# Designing a minibinder against a bacterial DUF433 protein

The site on this bacterial DUF433 domain-containing protein poses a mixed chemical problem. Its largely helical surface sets leucine, alanine and phenylalanine among polar and charged residues, so a binder must cover nonpolar groups without leaving buried polar ones unpaired.

Target sequence: MSKLLERITINPRQCGGRPCIRGMRIRVSDVLDLFAAGLSSEQILEELPDLEMDDLRATLAYASRKLNHPVLLA

Starting minibinder, 87 residues: SEEEERRKKIRIIAKILYEMLDEPDIPKDVLREMVEIALVLVEDSEKLGKKAAEEVKSIYEEIEKEGADLEAAVKRLKKAIEKILSQ

Folding the sequences together gives this model.
Amino acid sequence: MSKLLERITINPRQCGGRPCIRGMRIRVSDVLDLFAAGLSSEQILEELPDLEMDDLRATLAYASRKLNHPVLLA
Amino acid sequence: SEEEERRKKIRIIAKILYEMLDEPDIPKDVLREMVEIALVLVEDSEKLGKKAAEEVKSIYEEIEKEGADLEAAVKRLKKAIEKILSQ
């Protein structure tokens, strides 16, 4: 089992069932949007200090598993 | 098209993964998962074909060996990701 993917939580009662990080209200898409905007990992961790480096790696692991799923749109 | 959006996602993930490999002292367990991410990316890339997947699988097998040179594995993985980014 992937230890990174264990950091991704899906709770229909939180975040509308969207994937979030460790039960926080920070969505995987929030992190990916920051990367797409050009922020480095260090800048993201400064902006979202509740996150750890492995949380960022977890968002990549999740996104790679969803490459054949159309839900990764805005 | 969905194929264009898929290729964009592959490139974004690949670019981020490439930059994360510059992190010093990546633990073996974490590097293994990063290699797995790269394998998904190369297997989903129609243009890279089987050669890229074989190289990444070889890296995965190499890091599992006792006494593996993890620094060398990182360098090999970065080269494999560069092929995705050069498309």

The binder meets the site with its first two helices. All structures and binding outcomes here come from computation, not measurement. Each step makes one substitution in the reference, meaning the best design so far, and is judged against it. A substitution is carried forward only where stated.

## Step 1: I37L

Suppose I37L is introduced into the binder. What happens to its predicted binding?

Result: It weakens greatly. In the reference, Ile37 on helix 2 rests against target Leu60 and Ala61, whereas the leucine variant cannot be placed reliably. The two side chains have the same volume, so the position of the branch probably matters.

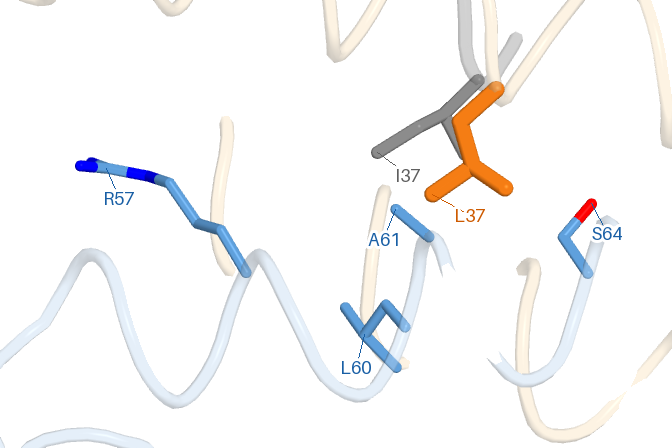
I37L, with the old side chain in gray, the new one in orange, and target Arg57, Leu60, Ala61 and Ser64 in blue. Here and below, any dashes link polar atoms that lie close in one sampled model; the text follows the consensus of the predictions, so the two can differ.

## Step 2: I16W

Is predicted binding gained or reduced with I16W?

Result: Reduced. Ile16 on binder helix 1 lies against target Phe35 and Leu60. With tryptophan, no dependable binding arrangement emerges, perhaps because its double ring needs more room than this spot offers.

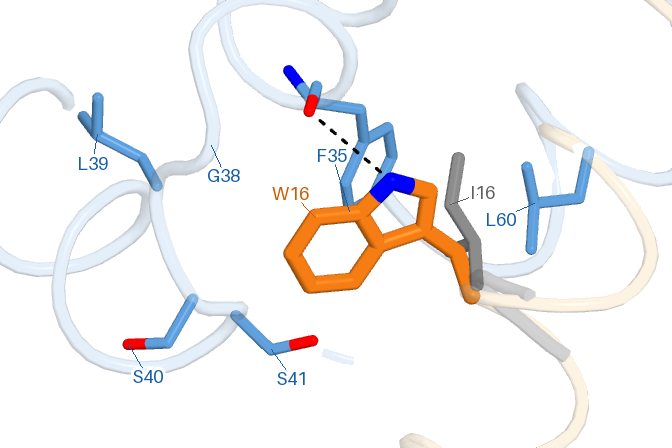
I16W beside target Phe35, Ser40, Ser41 and Leu60.

## Step 3: E33R

Is the E33R variant expected to bind better than the reference?

Result: No, far worse. Glu33 on binder helix 2 hydrogen-bonds to target Ser2 and the backbone of Lys3 and Leu4. Arginine cannot accept hydrogen bonds as a carboxylate does, which may be why the variant's placement becomes uncertain.

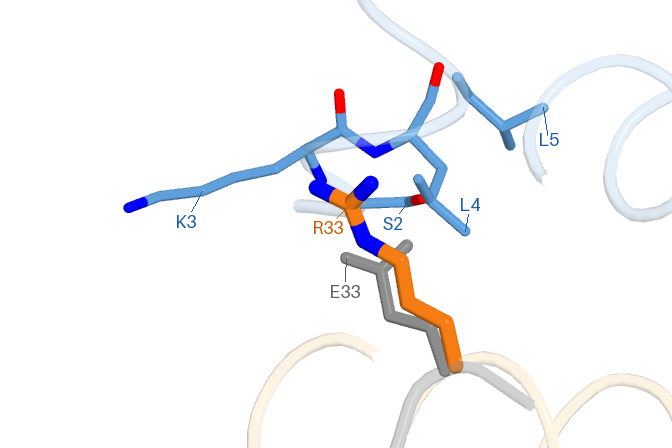
E33R laid onto the reference's pose, with target Ser2, Lys3, Leu4 and Leu5.

## Step 4: E19K

Is E19K predicted to be affinity-enhancing, affinity-reducing or neutral?

Result: Affinity-reducing. Glu19 on binder helix 1 has no consistent target partner in this reference, yet reversing its charge leaves the complex poorly defined. The contacts do not explain the loss.

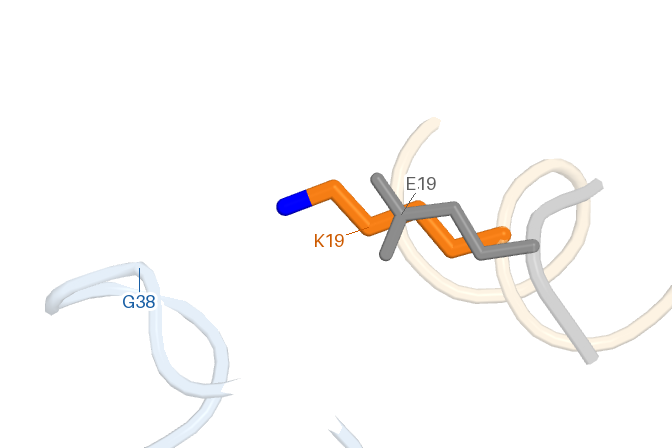
E19K shown with target Gly38.

## Step 5: E33W

Does the prediction show gain, loss or no change from E33W?

Result: A large loss. Tryptophan removes the binder carboxylate that engages target Ser2, Lys3 and Leu4, and no convincing complex is found. As with arginine, the missing hydrogen-bond acceptors are a likely cause.

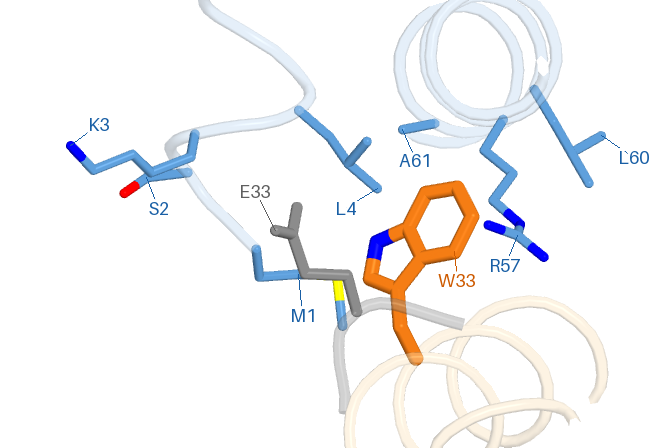
E33W among target Ser2, Lys3, Leu4, Arg57 and Leu60.

## Step 6: M20N

Suppose the binder carries M20N. How is its binding expected to respond?

Result: It weakens. Met20 on binder helix 1 reaches across target Phe35, Leu56, Arg57 and Leu60. Short, polar asparagine probably suits this mostly nonpolar patch poorly, and the variant has no clear binding position.

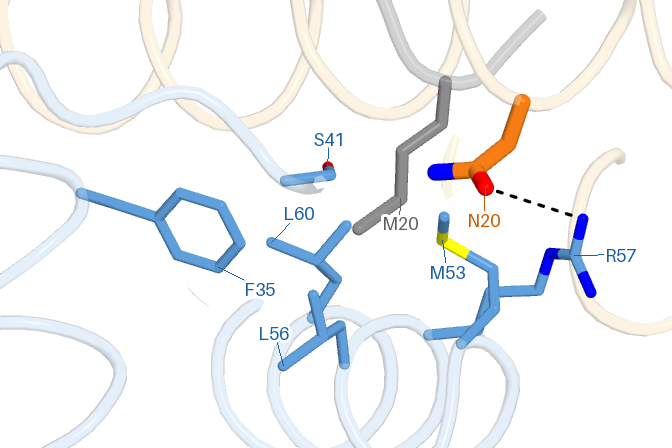
M20N with target Phe35, Leu56, Arg57 and Leu60.

## Step 7: E5L

Does E5L raise or lower computed binding?

Result: It lowers it. Glu5, early in binder helix 1, makes no lasting contact with the target, and the leucine variant cannot be positioned with confidence. The contacts offer no reason for the decline.

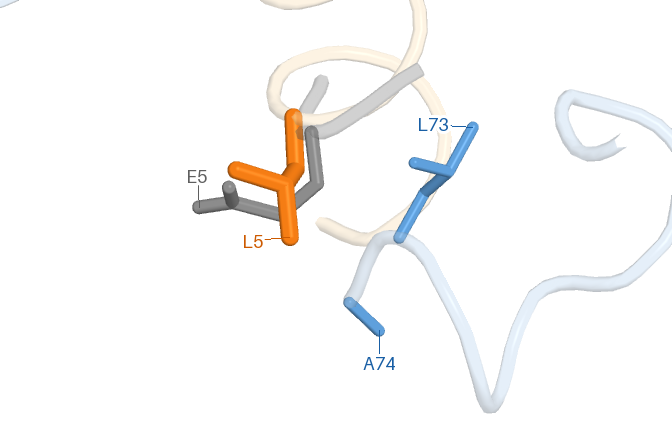
E5L shown with target Leu73 and Ala74.

## Step 8: I12L

Is the I12L variant a better predicted binder than the reference?

Result: Yes, by a wide margin, and it becomes the reference. Ile12 on binder helix 1 has no stable contact, but Leu12 settles against target Phe35 and Ala36. Moving the branch one carbon outward apparently brings the side chain within reach of this nonpolar patch.

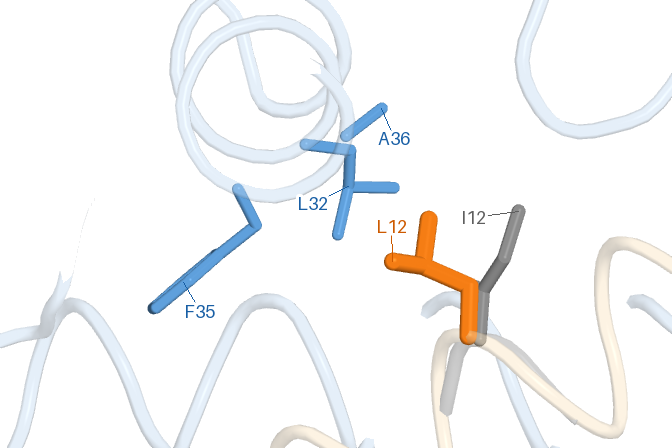
I12L beside target Leu32, Phe35 and Ala36.

## Step 9: L17S

Would you classify L17S as enhancing, reducing or neutral for predicted affinity?

Result: Reducing. Leu17 on binder helix 1 leans on target Leu60, which serine only grazes. A salt bridge between binder Asp29 and target Lys3 also disappears. Losing nonpolar bulk here may loosen the surrounding packing.

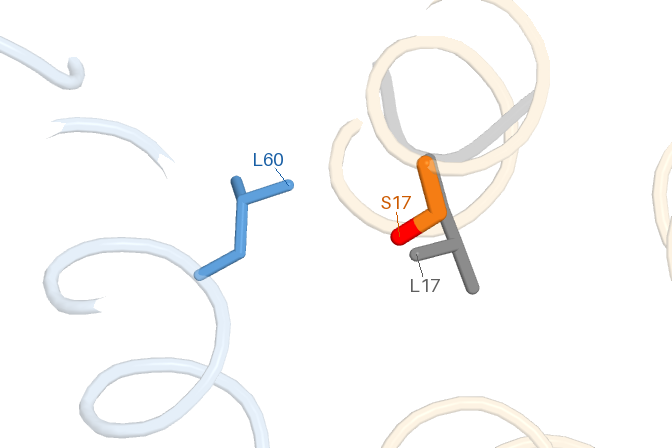
L17S shown with target Leu60.

## Step 10: D44N

Gain, loss or no change in modelled binding from D44N?

Result: Gain, and the substitution is carried forward. Asp44 on binder helix 2 only brushes target Leu67 and Asn68, while Asn44 hydrogen-bonds to Asn68. Binder Met34 also gains contact with target Arg57. A neutral amide, able to both donate and accept, plausibly suits this polar edge better.

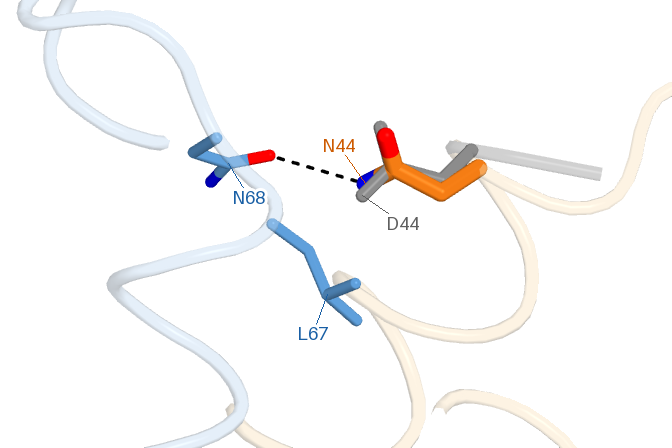
D44N beside target Leu67 and Asn68.

## Step 11: I16A

Suppose I16A is introduced. What happens to predicted binding?

Result: It improves, and this variant becomes the reference. Ala16 keeps isoleucine's contacts with target Phe35 and Leu60. Binder Glu19 gains hydrogen bonds to the side chain and backbone of target Ser41, and binder Ile13 reaches target Ser64, although binder Met20 leaves target Leu60. A smaller side chain may let helix 1 seat more closely, consistent with tryptophan's poor showing.

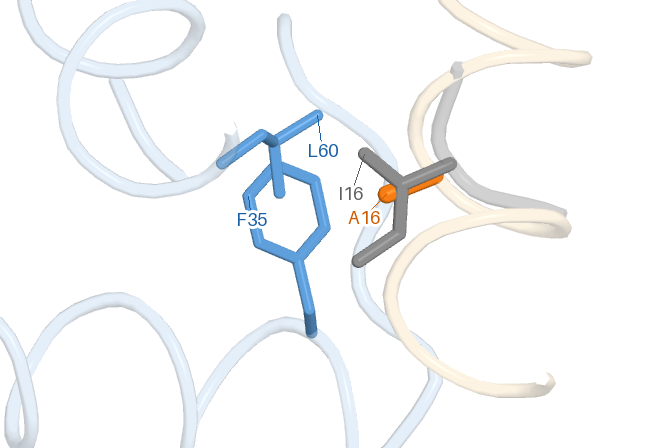
I16A beside target Phe35 and Leu60.

## Step 12: I37F

Is modelled binding gained or reduced with I37F?

Result: Sharply reduced. Phe37 still meets target Leu60 and Ala61, and adds packing and a backbone hydrogen bond with Ser64. However, binder Ile13 and Val40 lose target Ser64, binder Leu17 loses target Leu60, and binder Glu23 nears the like-charged target Glu42. The ring seems to displace its neighbors, at a cost that other gains, including a salt bridge to target Lys3, do not repay.

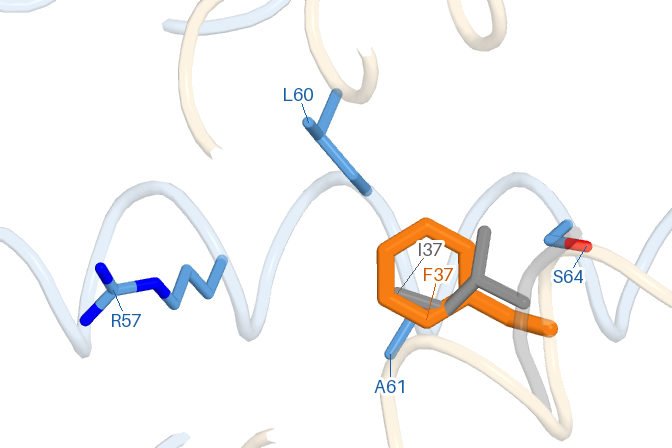
I37F with target Arg57, Leu60, Ala61 and Ser64.

## Step 13: K9I

Is the K9I variant predicted to outperform the reference?

Result: No, they are on par, so Lys9 stays. On binder helix 1, both side chains lie against target Leu67. Lysine's hydrocarbon stem probably already supplies what this contact needs.

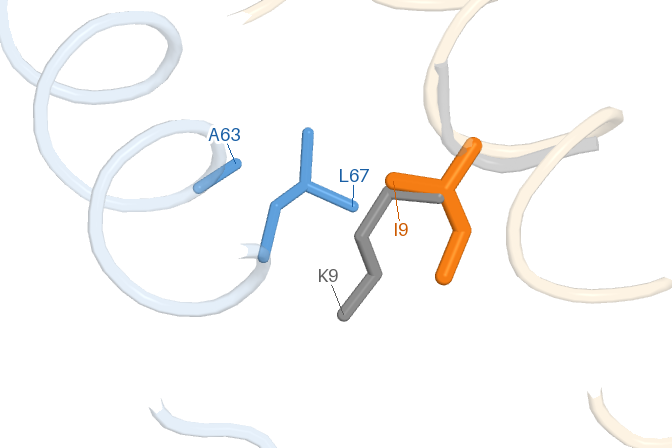
K9I beside target Ala63 and Leu67.

## Step 14: E23N

Is E23N expected to enhance affinity, reduce it or be neutral?

Result: Neutral. Glu23, in a binder loop, skims target Met53 and Arg57. Asparagine contacts Met53 and hydrogen-bonds to Arg57, and binder Glu19 gains packing against target Ser41. These additions bring no clear benefit, perhaps because a hydrogen bond at the rim merely replaces one to water.

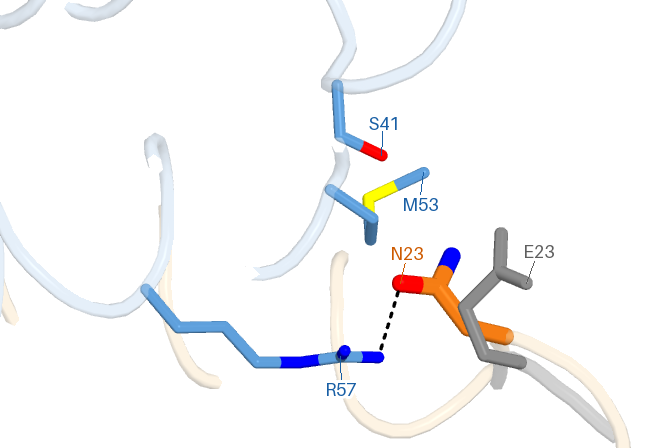
E23N with target Ser41, Met53 and Arg57.

## Step 15: L17M

Gain, loss or no change in predicted binding from L17M?

Result: Essentially no change. Binder Met17 makes only glancing contact with target Leu60, as serine does, yet avoids serine's penalty. This suggests that suitably sized nonpolar bulk matters more here than the direct contact.

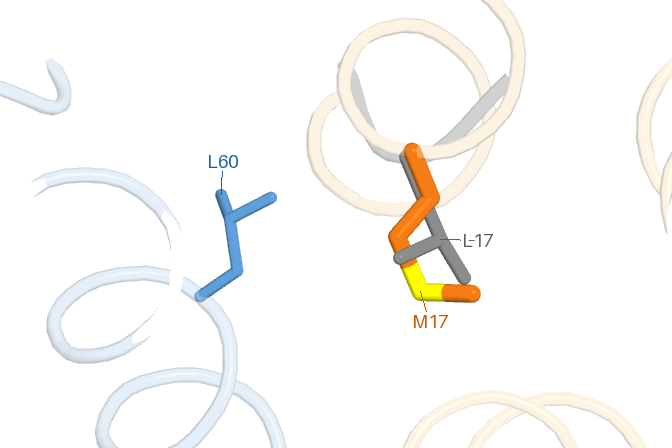
L17M shown with target Leu60.

## Step 16: E33H

Suppose the binder receives E33H. What does the prediction say about binding?

Result: It weakens greatly. His33 still touches target Leu4, but the hydrogen bonds to Ser2 and the Lys3 and Leu4 backbone vanish. Binder Leu17 also loses target Leu60. A new salt bridge from binder Glu23 to target Arg57 does not compensate, which again points to the importance of the carboxylate at position 33.

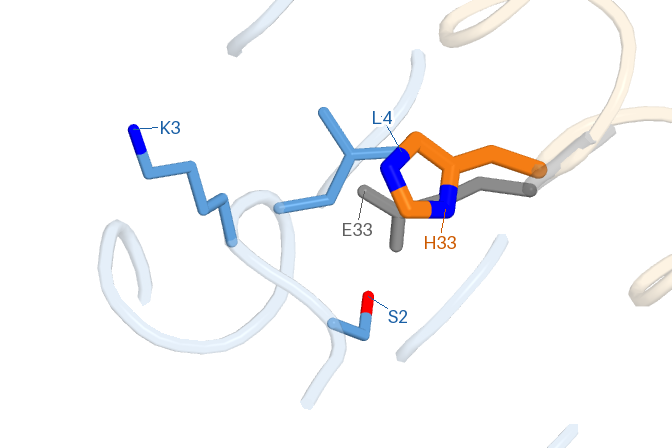
E33H beside target Ser2, Lys3 and Leu4.

## Step 17: I37A

Is computed binding gained or reduced with I37A?

Result: Reduced. Ala37 makes a backbone hydrogen bond to target Ser64 but gives up Leu60 and Ala61. Binder Glu33 trades its bonds to the target backbone for a salt bridge with target Arg65, and binder Glu23 approaches the like-charged target Glu42. The vacated space may allow helix 2 to shift.

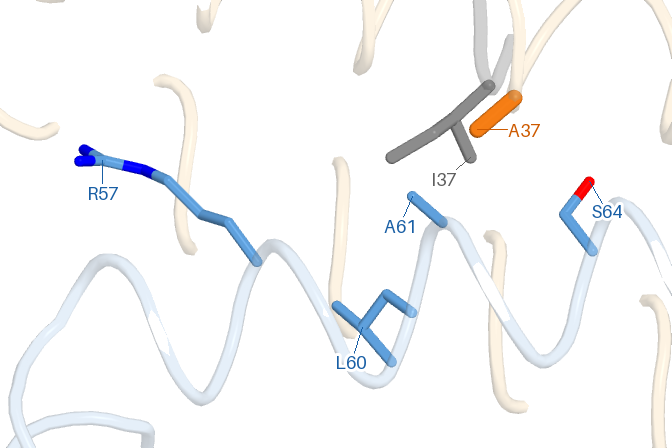
I37A with target Arg57, Leu60, Ala61 and Ser64.

## Step 18: L17F

Is the L17F variant expected to be a better binder than the reference?

Result: No, a poorer one. Binder Phe17 has less contact with target Leu60 than leucine does. Binder Met20 regains Leu60, but binder Ile37 loses it, and binder Ile13 parts from target Ser64. The rigid ring probably disturbs packing that flexible methionine can adapt to.

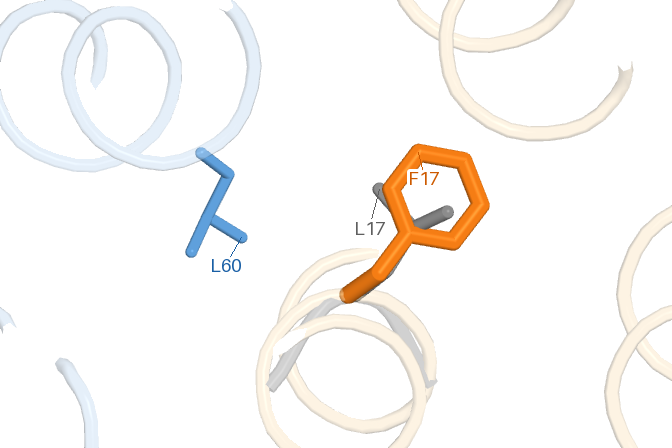
L17F shown with target Leu60.

## Step 19: E23A

In terms of predicted affinity, is E23A enhancing, reducing or neutral?

Result: Neutral. Binder Glu23 has only faint contact with target Met53 and Arg57, and alanine just brushes Arg57. Together with the asparagine variant, this suggests that the loop position contributes little.

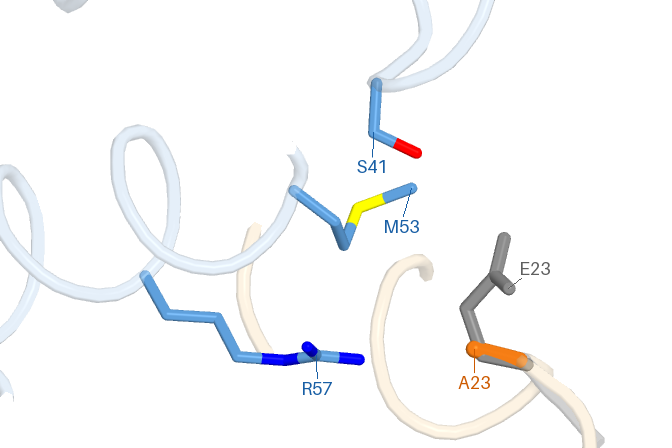
E23A with target Ser41, Met53 and Arg57.

## The best design

The top-ranked design combines I12L, I16A and D44N. It is predicted to bind far better than the start, and its interface is modelled with confidence.

Final sequence: SEEEERRKKIRLIAKALYEMLDEPDIPKDVLREMVEIALVLVENSEKLGKKAAEEVKSIYEEIEKEGADLEAAVKRLKKAIEKILSQ

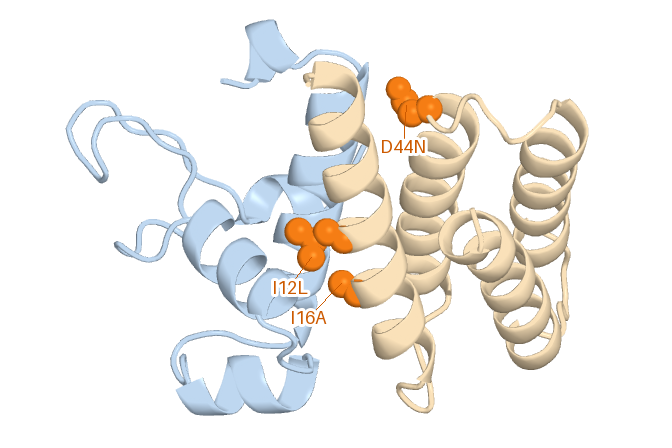
The final complex, with the target in pale blue, the binder in pale orange, and the side chains that differ from the start as orange spheres.

## What this target wants from a binder

The predictions favor a closely fitted nonpolar face over target Phe35, Ala36, Leu60 and Ala61. On binder helix 1, that means leucine at 12, small alanine at 16, leucine or methionine at 17, and methionine over asparagine at 20. On helix 2, position 37 prefers isoleucine to leucine, phenylalanine or alanine. Binder Arg6, Ile10, Ile13 and Val40 extend the interface toward target Ser64 and Leu67, though no substitution tests them.

Around that face, the predictions favor specific hydrogen bonds: binder Glu33 to the target's N-terminal residues, binder Asn44 to target Asn68, and binder Glu19 to target Ser41. Binder positions 9 and 23 tolerate the substitutions tried.

The predictions argue against aromatic rings at binder positions 16, 17 and 37, small polar residues at 17 and 20, lysine at 19, leucine at 5, and every tested replacement of Glu33. They reward the fit of the whole interface, since a side chain can gain contacts of its own while its neighbors lose theirs.